Designing a minibinder for an archaeal DUF2958 protein

The target was a DUF2958 domain-containing protein from Archaea.

Target sequence: MSRKFCDLSSKDLALLPALTFDHSCIGQEIIFMHLYNKKGMNWYLAEYGPISKRFFGFFENKTDGLTSGQCRYEEILAWAKKGPDWEPLIDESWRPVAAGEIPILVEYIKLMILQPDLT

Starting binder: SRAERNARRVRRAIAGYDPPVAAELRRIFERYRALDRAGRLGADQRQTFRELANAIVERDSADDLRRIVRILLQ

Structure prediction before any mutation:
Amino acid sequence: MSRKFCDLSSKDLALLPALTFDHSCIGQEIIFMHLYNKKGMNWYLAEYGPISKRFFGFFENKTDGLTSGQCRYEEILAWAKKGPDWEPLIDESWRPVAAGEIPILVEYIKLMILQPDLT
Amino acid sequence: SRAERNARRVRRAIAGYDPPVAAELRRIFERYRALDRAGRLGADQRQTFRELANAIVERDSADDLRRIVRILLQ
């Protein structure tokens, strides 16, 4: 059984690179952690700020599709309140890989490159 | 430049807070931005300042921002 996201320690989270401010090259971000739940949600996490308790990453669900940006630690944690099938679980087989090399992220990243983030 | 664009993003976000909160955030942001540009921030202070700037742009609550500010001022 995969470990739950809620069981990660601050030491575990500190293994992710520190949160940066400017994310202009999202395809080059290394995804160090993948979370999933039984409801088809996926979190691809690249950076973590332990002071603000924020991740930078990519987020997928069946209703809204794929997005990228920042997400608070407590927002991920809160999905468990919806029921056991919503609990974020750690993908224990995950190996760090660039976001642009992950097939389900590739199309999204191409669209974001074609639509410059000027504002 | 990138630094100037980033500062404009933060200043715009600060203006969205209630006036007393915005005034305090502006004072702290400009002070620490000046220190950062002068090379006077240690690595931990620079990271805390960066995370404060992120939290401001993401519209975190005044209470959450105050917590980060306390860490920055230590």

All structures and binding effects described here were computed, and none was measured.

1. A53M gave a predicted gain over the starting binder. Ala53, in the binder's third helix, already touched target Phe21, and methionine kept that contact. Its longer, flexible side chain probably covered more of the aromatic ring than a methyl group could. This mutant became the working design.

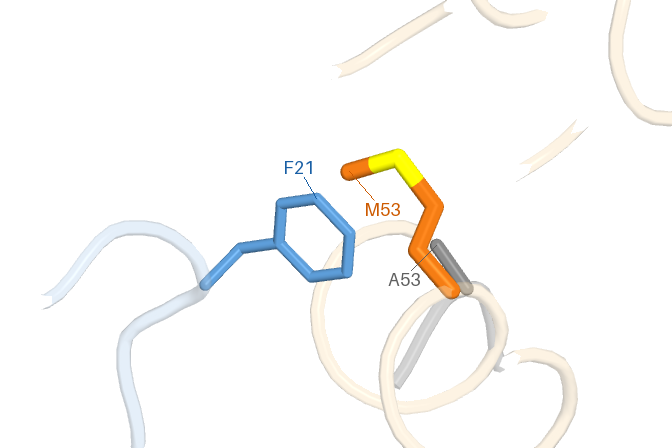
A53M beside target Phe21, with the old side chain gray, the new one orange and the target's residues blue. Only one of the repeated predictions is pictured each time, with dashes for its possible hydrogen bonds; the description keeps to bonds found in a majority of the models.

2. With Q47N, the modelled interaction got stronger. In binder helix 3, Gln47 had rested against target Ala18 and hydrogen-bonded to the backbone of target Leu19; the shorter asparagine kept only the Ala18 contact. Binder Ile71 gained packing on target Ile51, while binder Arg50 drew away from target Thr20 and Phe21, and binder Glu58 lost a salt bridge to target Arg54. These changes did not readily explain the improvement. Q47N was carried forward.

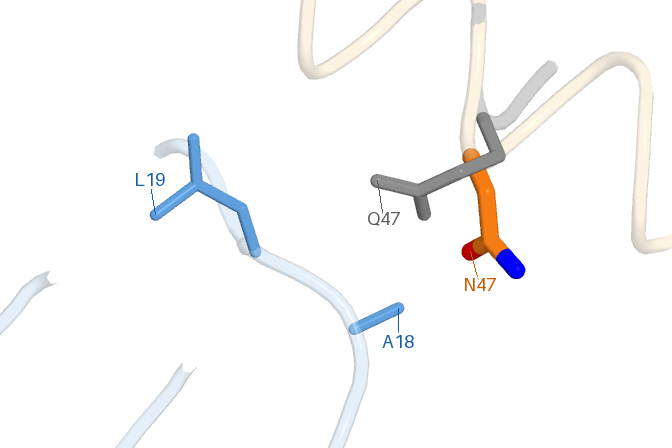
Q47N with target Ala18 and Leu19.

3. E58I caused a large predicted loss. Glu58, late in binder helix 3, had lain against target Arg54 and Gln70, but isoleucine reached only Arg54. Nearby, binder Asn54 lost its hydrogen bond to the backbone of target Thr20. Isoleucine branches close to the main chain, which may have made it an awkward fit here. The working design was unchanged.

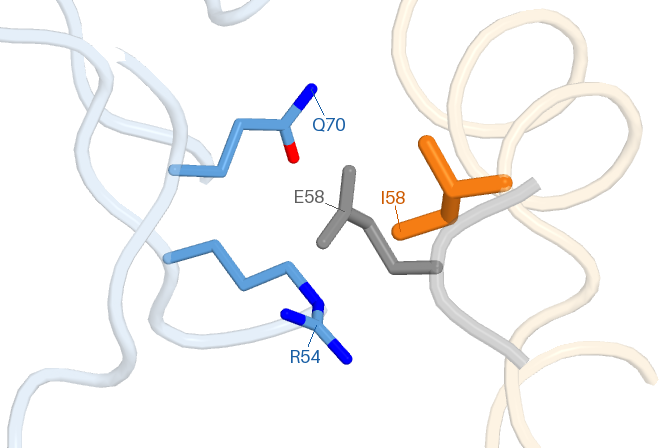
E58I with target Arg54 and Gln70.

4. R50N+E58L was a better predicted binder than the working design. In binder helix 3, Arg50 had only grazed the target, whereas Asn50 settled against target Thr20. Leu58 retained contact with both target Arg54 and Gln70, and binder Asn54 kept its hydrogen bonds despite losing some packing. Leucine branches farther out than isoleucine and may have fitted better, although neither substitution could be credited alone. Both entered the working design.

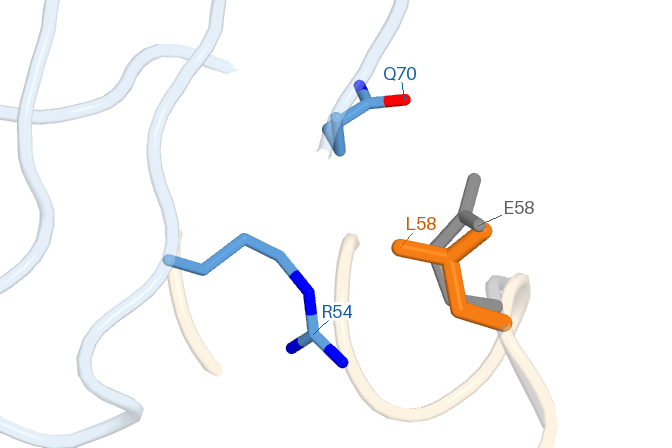
E58L with target Arg54 and Gln70.

5. The modelled interaction got weaker with R2M+D60E. Methionine in binder helix 1 gave up Arg2's salt bridge to target Asp22. In the loop after binder helix 3, Glu60 preserved Asp60's salt bridges to target Arg54 and Arg72. Either the lost charge pair or the longer acid could have been responsible, and the pair was dropped.

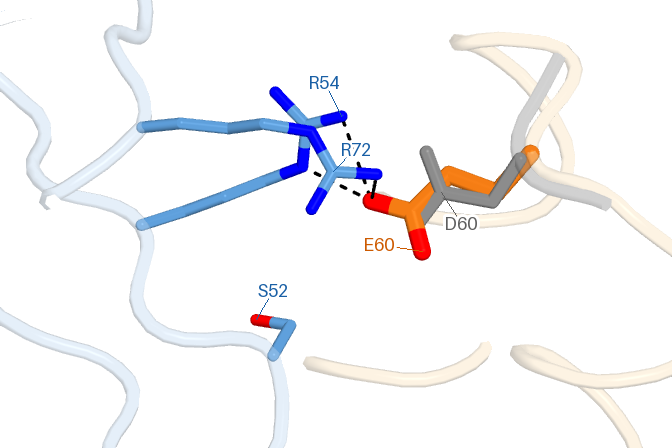
D60E with target Ser52, Arg54 and Arg72.

6. N54A+D60N was a much poorer predicted binder. Binder Asn54 had packed against target Leu19 and hydrogen-bonded to target Gln70 and the Thr20 backbone; alanine did none of this. At binder position 60, the neutral amide replaced the salt bridges to target Arg54 and Arg72 with a hydrogen bond to Arg54. Both losses plausibly mattered, and neither substitution was kept.

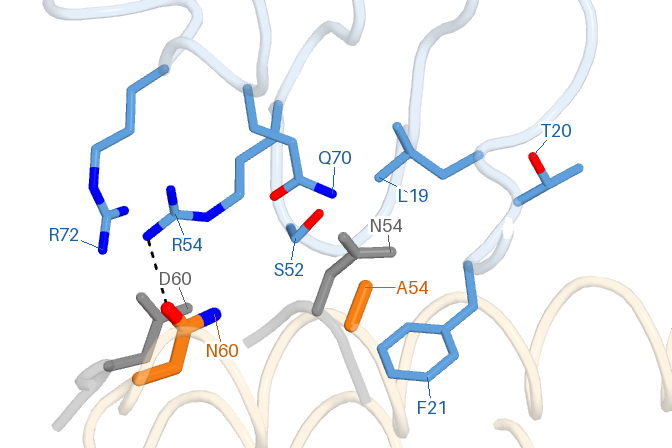
N54A+D60N with target residues including Leu19, Thr20, Arg54, Gln70 and Arg72.

7. E51S brought a large predicted loss and was set aside. From the middle of binder helix 3, Glu51 had packed against target Leu19, Gly49 and Ile51. It also hydrogen-bonded to the backbone of target Ile51 and Ser52, and to the Ser52 side chain. Serine merely touched target Ile51, apparently too short to replace a carboxylate anchored in this loop.

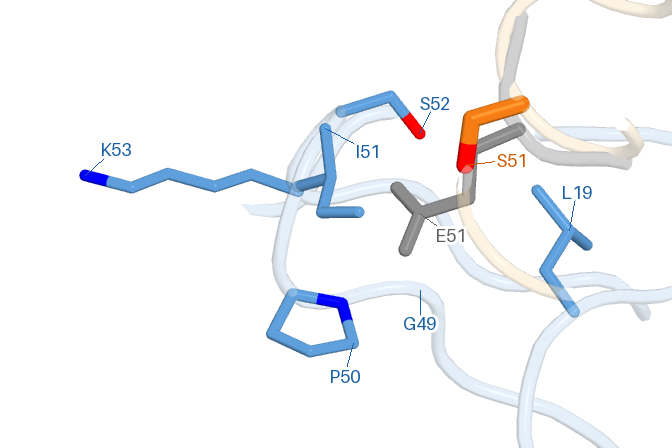
E51S with target Leu19 and the stretch from Gly49 to Lys53.

8. E51L also made the modelled interaction far weaker. Leucine held no consistent contact with the target, and the binder adopted a different pose. A hydrocarbon side chain cannot accept hydrogen bonds, so the shift suggested that binder Glu51's polar contacts had helped fix the orientation. The mutant was discarded.

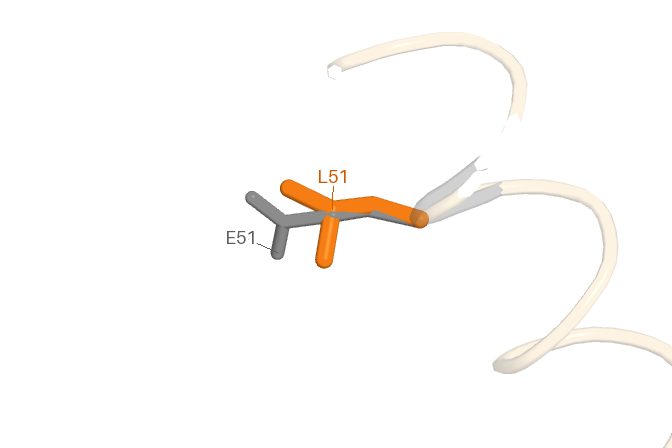
E51L, with the old binder laid onto the new pose and no target residue near enough to be drawn.

9. E51D was likewise a far poorer predicted binder. Aspartate kept the charge and the hydrogen bonds to target Ser52, but lost the bond to the target's Ile51 backbone and the packing on its Leu19, Gly49 and Ile51. The site therefore seemed to need glutamate's reach as well as its carboxylate. The binder retained Glu51.

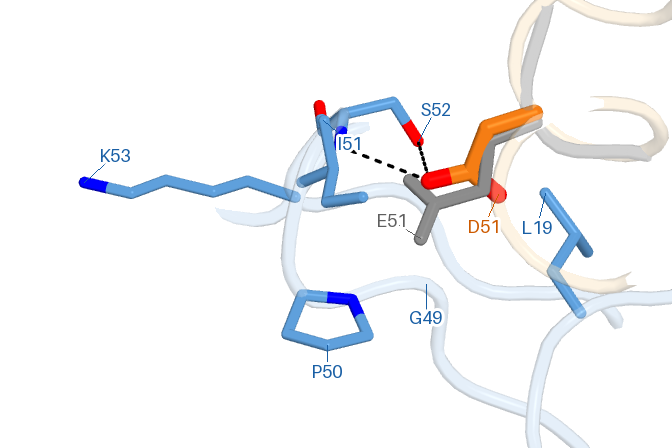
E51D with target Leu19, Gly49, Ile51, Ser52 and their neighbours.

10. A large predicted loss followed N6Y+M53D. In binder helix 1, Tyr6 reproduced Asn6's contacts with target Phe21 and Asp22. Binder Asp53 still touched target Phe21, but binder Arg9 no longer did, and binder Arg5 lost its salt bridge to target Asp117. Burying a carboxylate against an aromatic face is generally costly, though crowding by tyrosine could also have contributed. Neither substitution was retained.

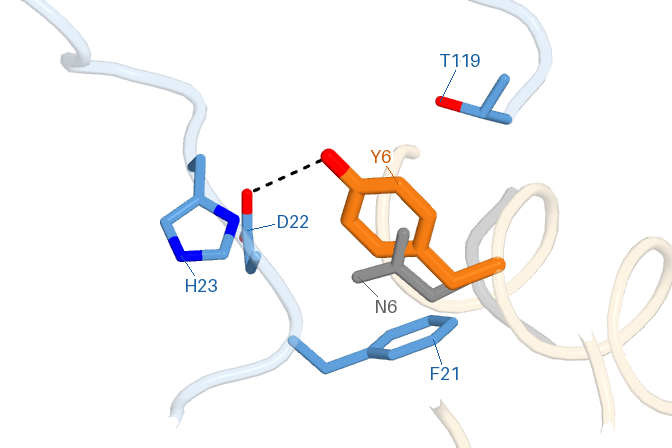
N6Y with target Phe21, Asp22, His23 and Thr119.

11. I71L left predicted binding about the same. In binder helix 4, leucine lay against target Ile51 as isoleucine had, suggesting that this hydrophobic contact was insensitive to branching. The working design kept Ile71.

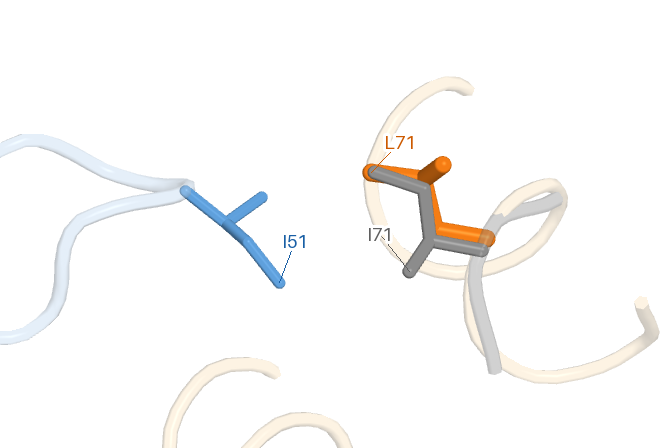
I71L beside target Ile51.

12. R67L made no appreciable difference to the modelled interaction and was not adopted. Arg67, also in binder helix 4, had hydrogen-bonded to the backbone of target Ile51, whereas leucine packed against that residue. The nonpolar contact may have compensated for the lost bond.

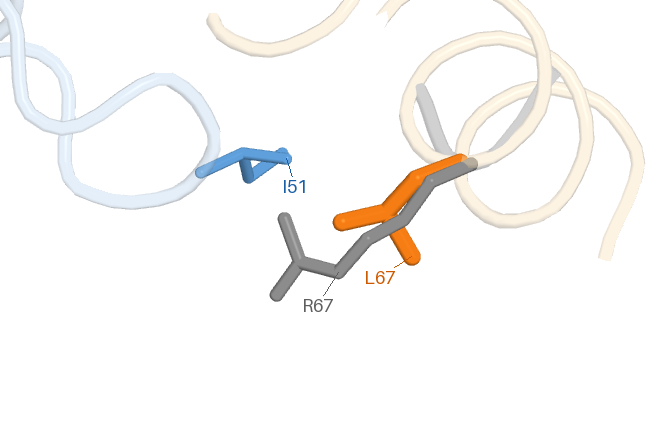
R67L beside target Ile51.

13. R2N was about as good a predicted binder as the working design. Asparagine exchanged the salt bridge to target Asp22 for a hydrogen bond to target Ser24, and binder Arg5 lost its pairing with target Asp117. These charge pairs thus appeared dispensable, at least with a polar replacement, so the lost Asp22 bridge might not have explained mutant 5. The binder kept Arg2.

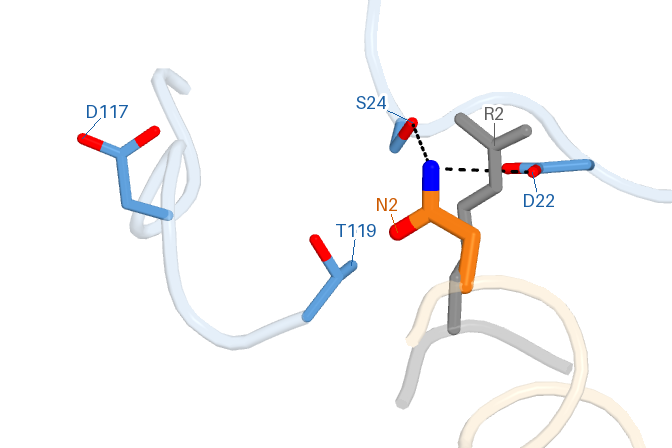
R2N with target Asp22, Ser24, Asp117 and Thr119.

14. N50H produced neither a predicted gain nor a loss. Histidine sat against target Thr20 as binder Asn50 had, so this site seemed to have room for a polar ring. Binder Arg5 again parted from target Asp117 without evident cost. Asn50 stayed in the working design.

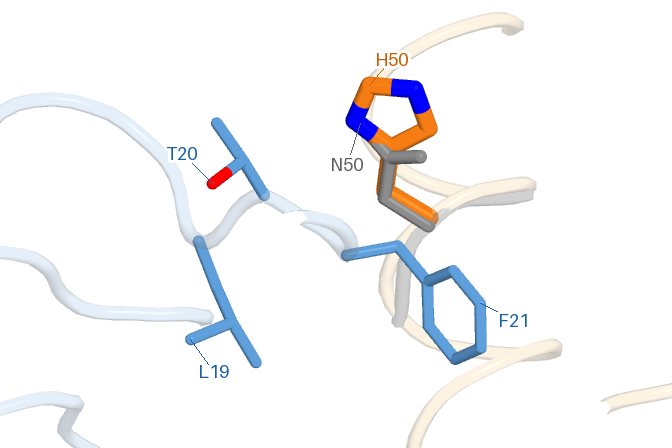
N50H with target Leu19, Thr20 and Phe21.

15. With I71Y, the modelled interaction was essentially unchanged. Tyrosine maintained the contact with target Ile51, and binder Ile68 joined it. The extra bulk was accommodated but offered no evident advantage, and the substitution was not taken up.

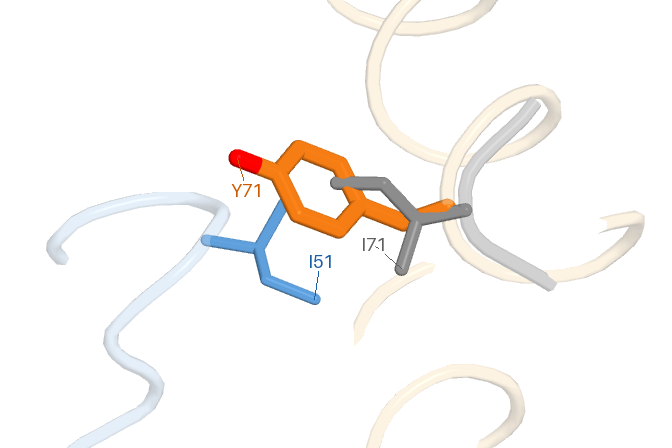
I71Y beside target Ile51.

16. N50S+D60S led to a large predicted loss. Binder Ser50 traded packing on target Thr20 for a hydrogen bond to the target's Leu19 backbone. Binder Ser60 lost the salt bridges to target Arg54 and Arg72, and binder Leu58 also slipped off that Arg54. As in mutant 6, removing the acid was a plausible cause, but it was not tested alone. The pair was dropped.

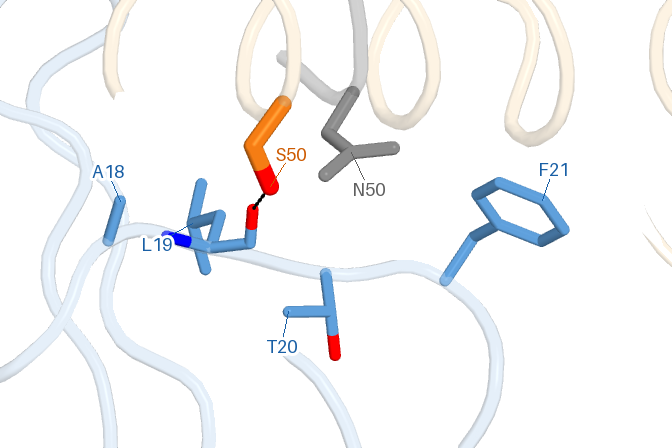
N50S with target Ala18, Leu19, Thr20 and Phe21.

17. N54A+L58Y made a much poorer predicted binder and was not kept. Binder Tyr58 packed against target Arg54 and Gln70 as leucine had, while alanine again removed binder Asn54's hydrogen bonds to target Thr20 and Gln70. Both mutants containing N54A fared badly, which pointed to those bonds, although tyrosine's bulk could not be excluded.

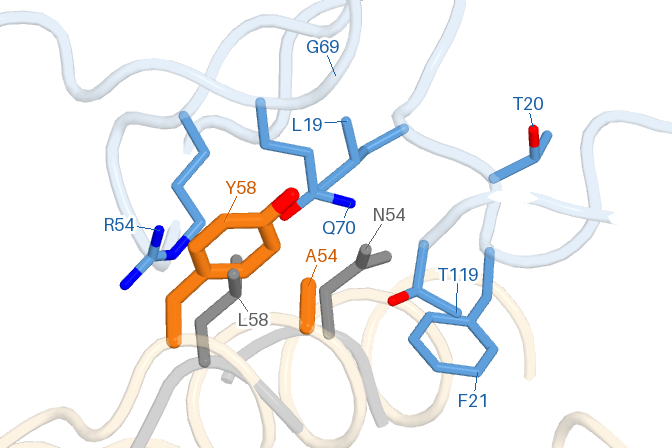
N54A+L58Y with target residues including Thr20, Phe21, Arg54 and Gln70.

The best design overall was mutant 4, carrying Q47N+R50N+A53M+E58L. It was a far better predicted binder than the start, and its interface was modelled with confidence.

Final binder: SRAERNARRVRRAIAGYDPPVAAELRRIFERYRALDRAGRLGADQRNTFNELMNAIVLRDSADDLRRIVRILLQ

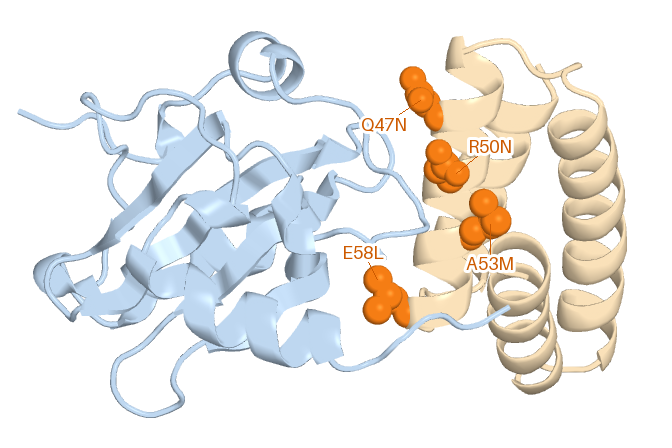
The whole final complex, with the target pale blue, the binder pale orange and the side chains that differ from the start as orange spheres.

The predictions favored a binder built around helix 3. The clearest requirement was binder Glu51, whose carboxylate reached the backbone of target Ile51 and Ser52; shorter or nonpolar replacements were best avoided. Target Phe21 appeared to prefer nonpolar cover, supplied by binder Met53 together with Val10 and Val57. Paired substitutions suggested, less directly, keeping the amide of binder Asn54 for target Thr20 and Gln70, and the charge of binder Asp60 for target Arg54 and Arg72. They also cautioned against an acid at binder position 53.

Around this core, the predictions favored asparagine at binder position 47, asparagine or histidine at 50, and leucine at 58, where isoleucine fared badly. Binder positions 2, 67 and 71 tolerated the single substitutions tried, but none brought a predicted gain.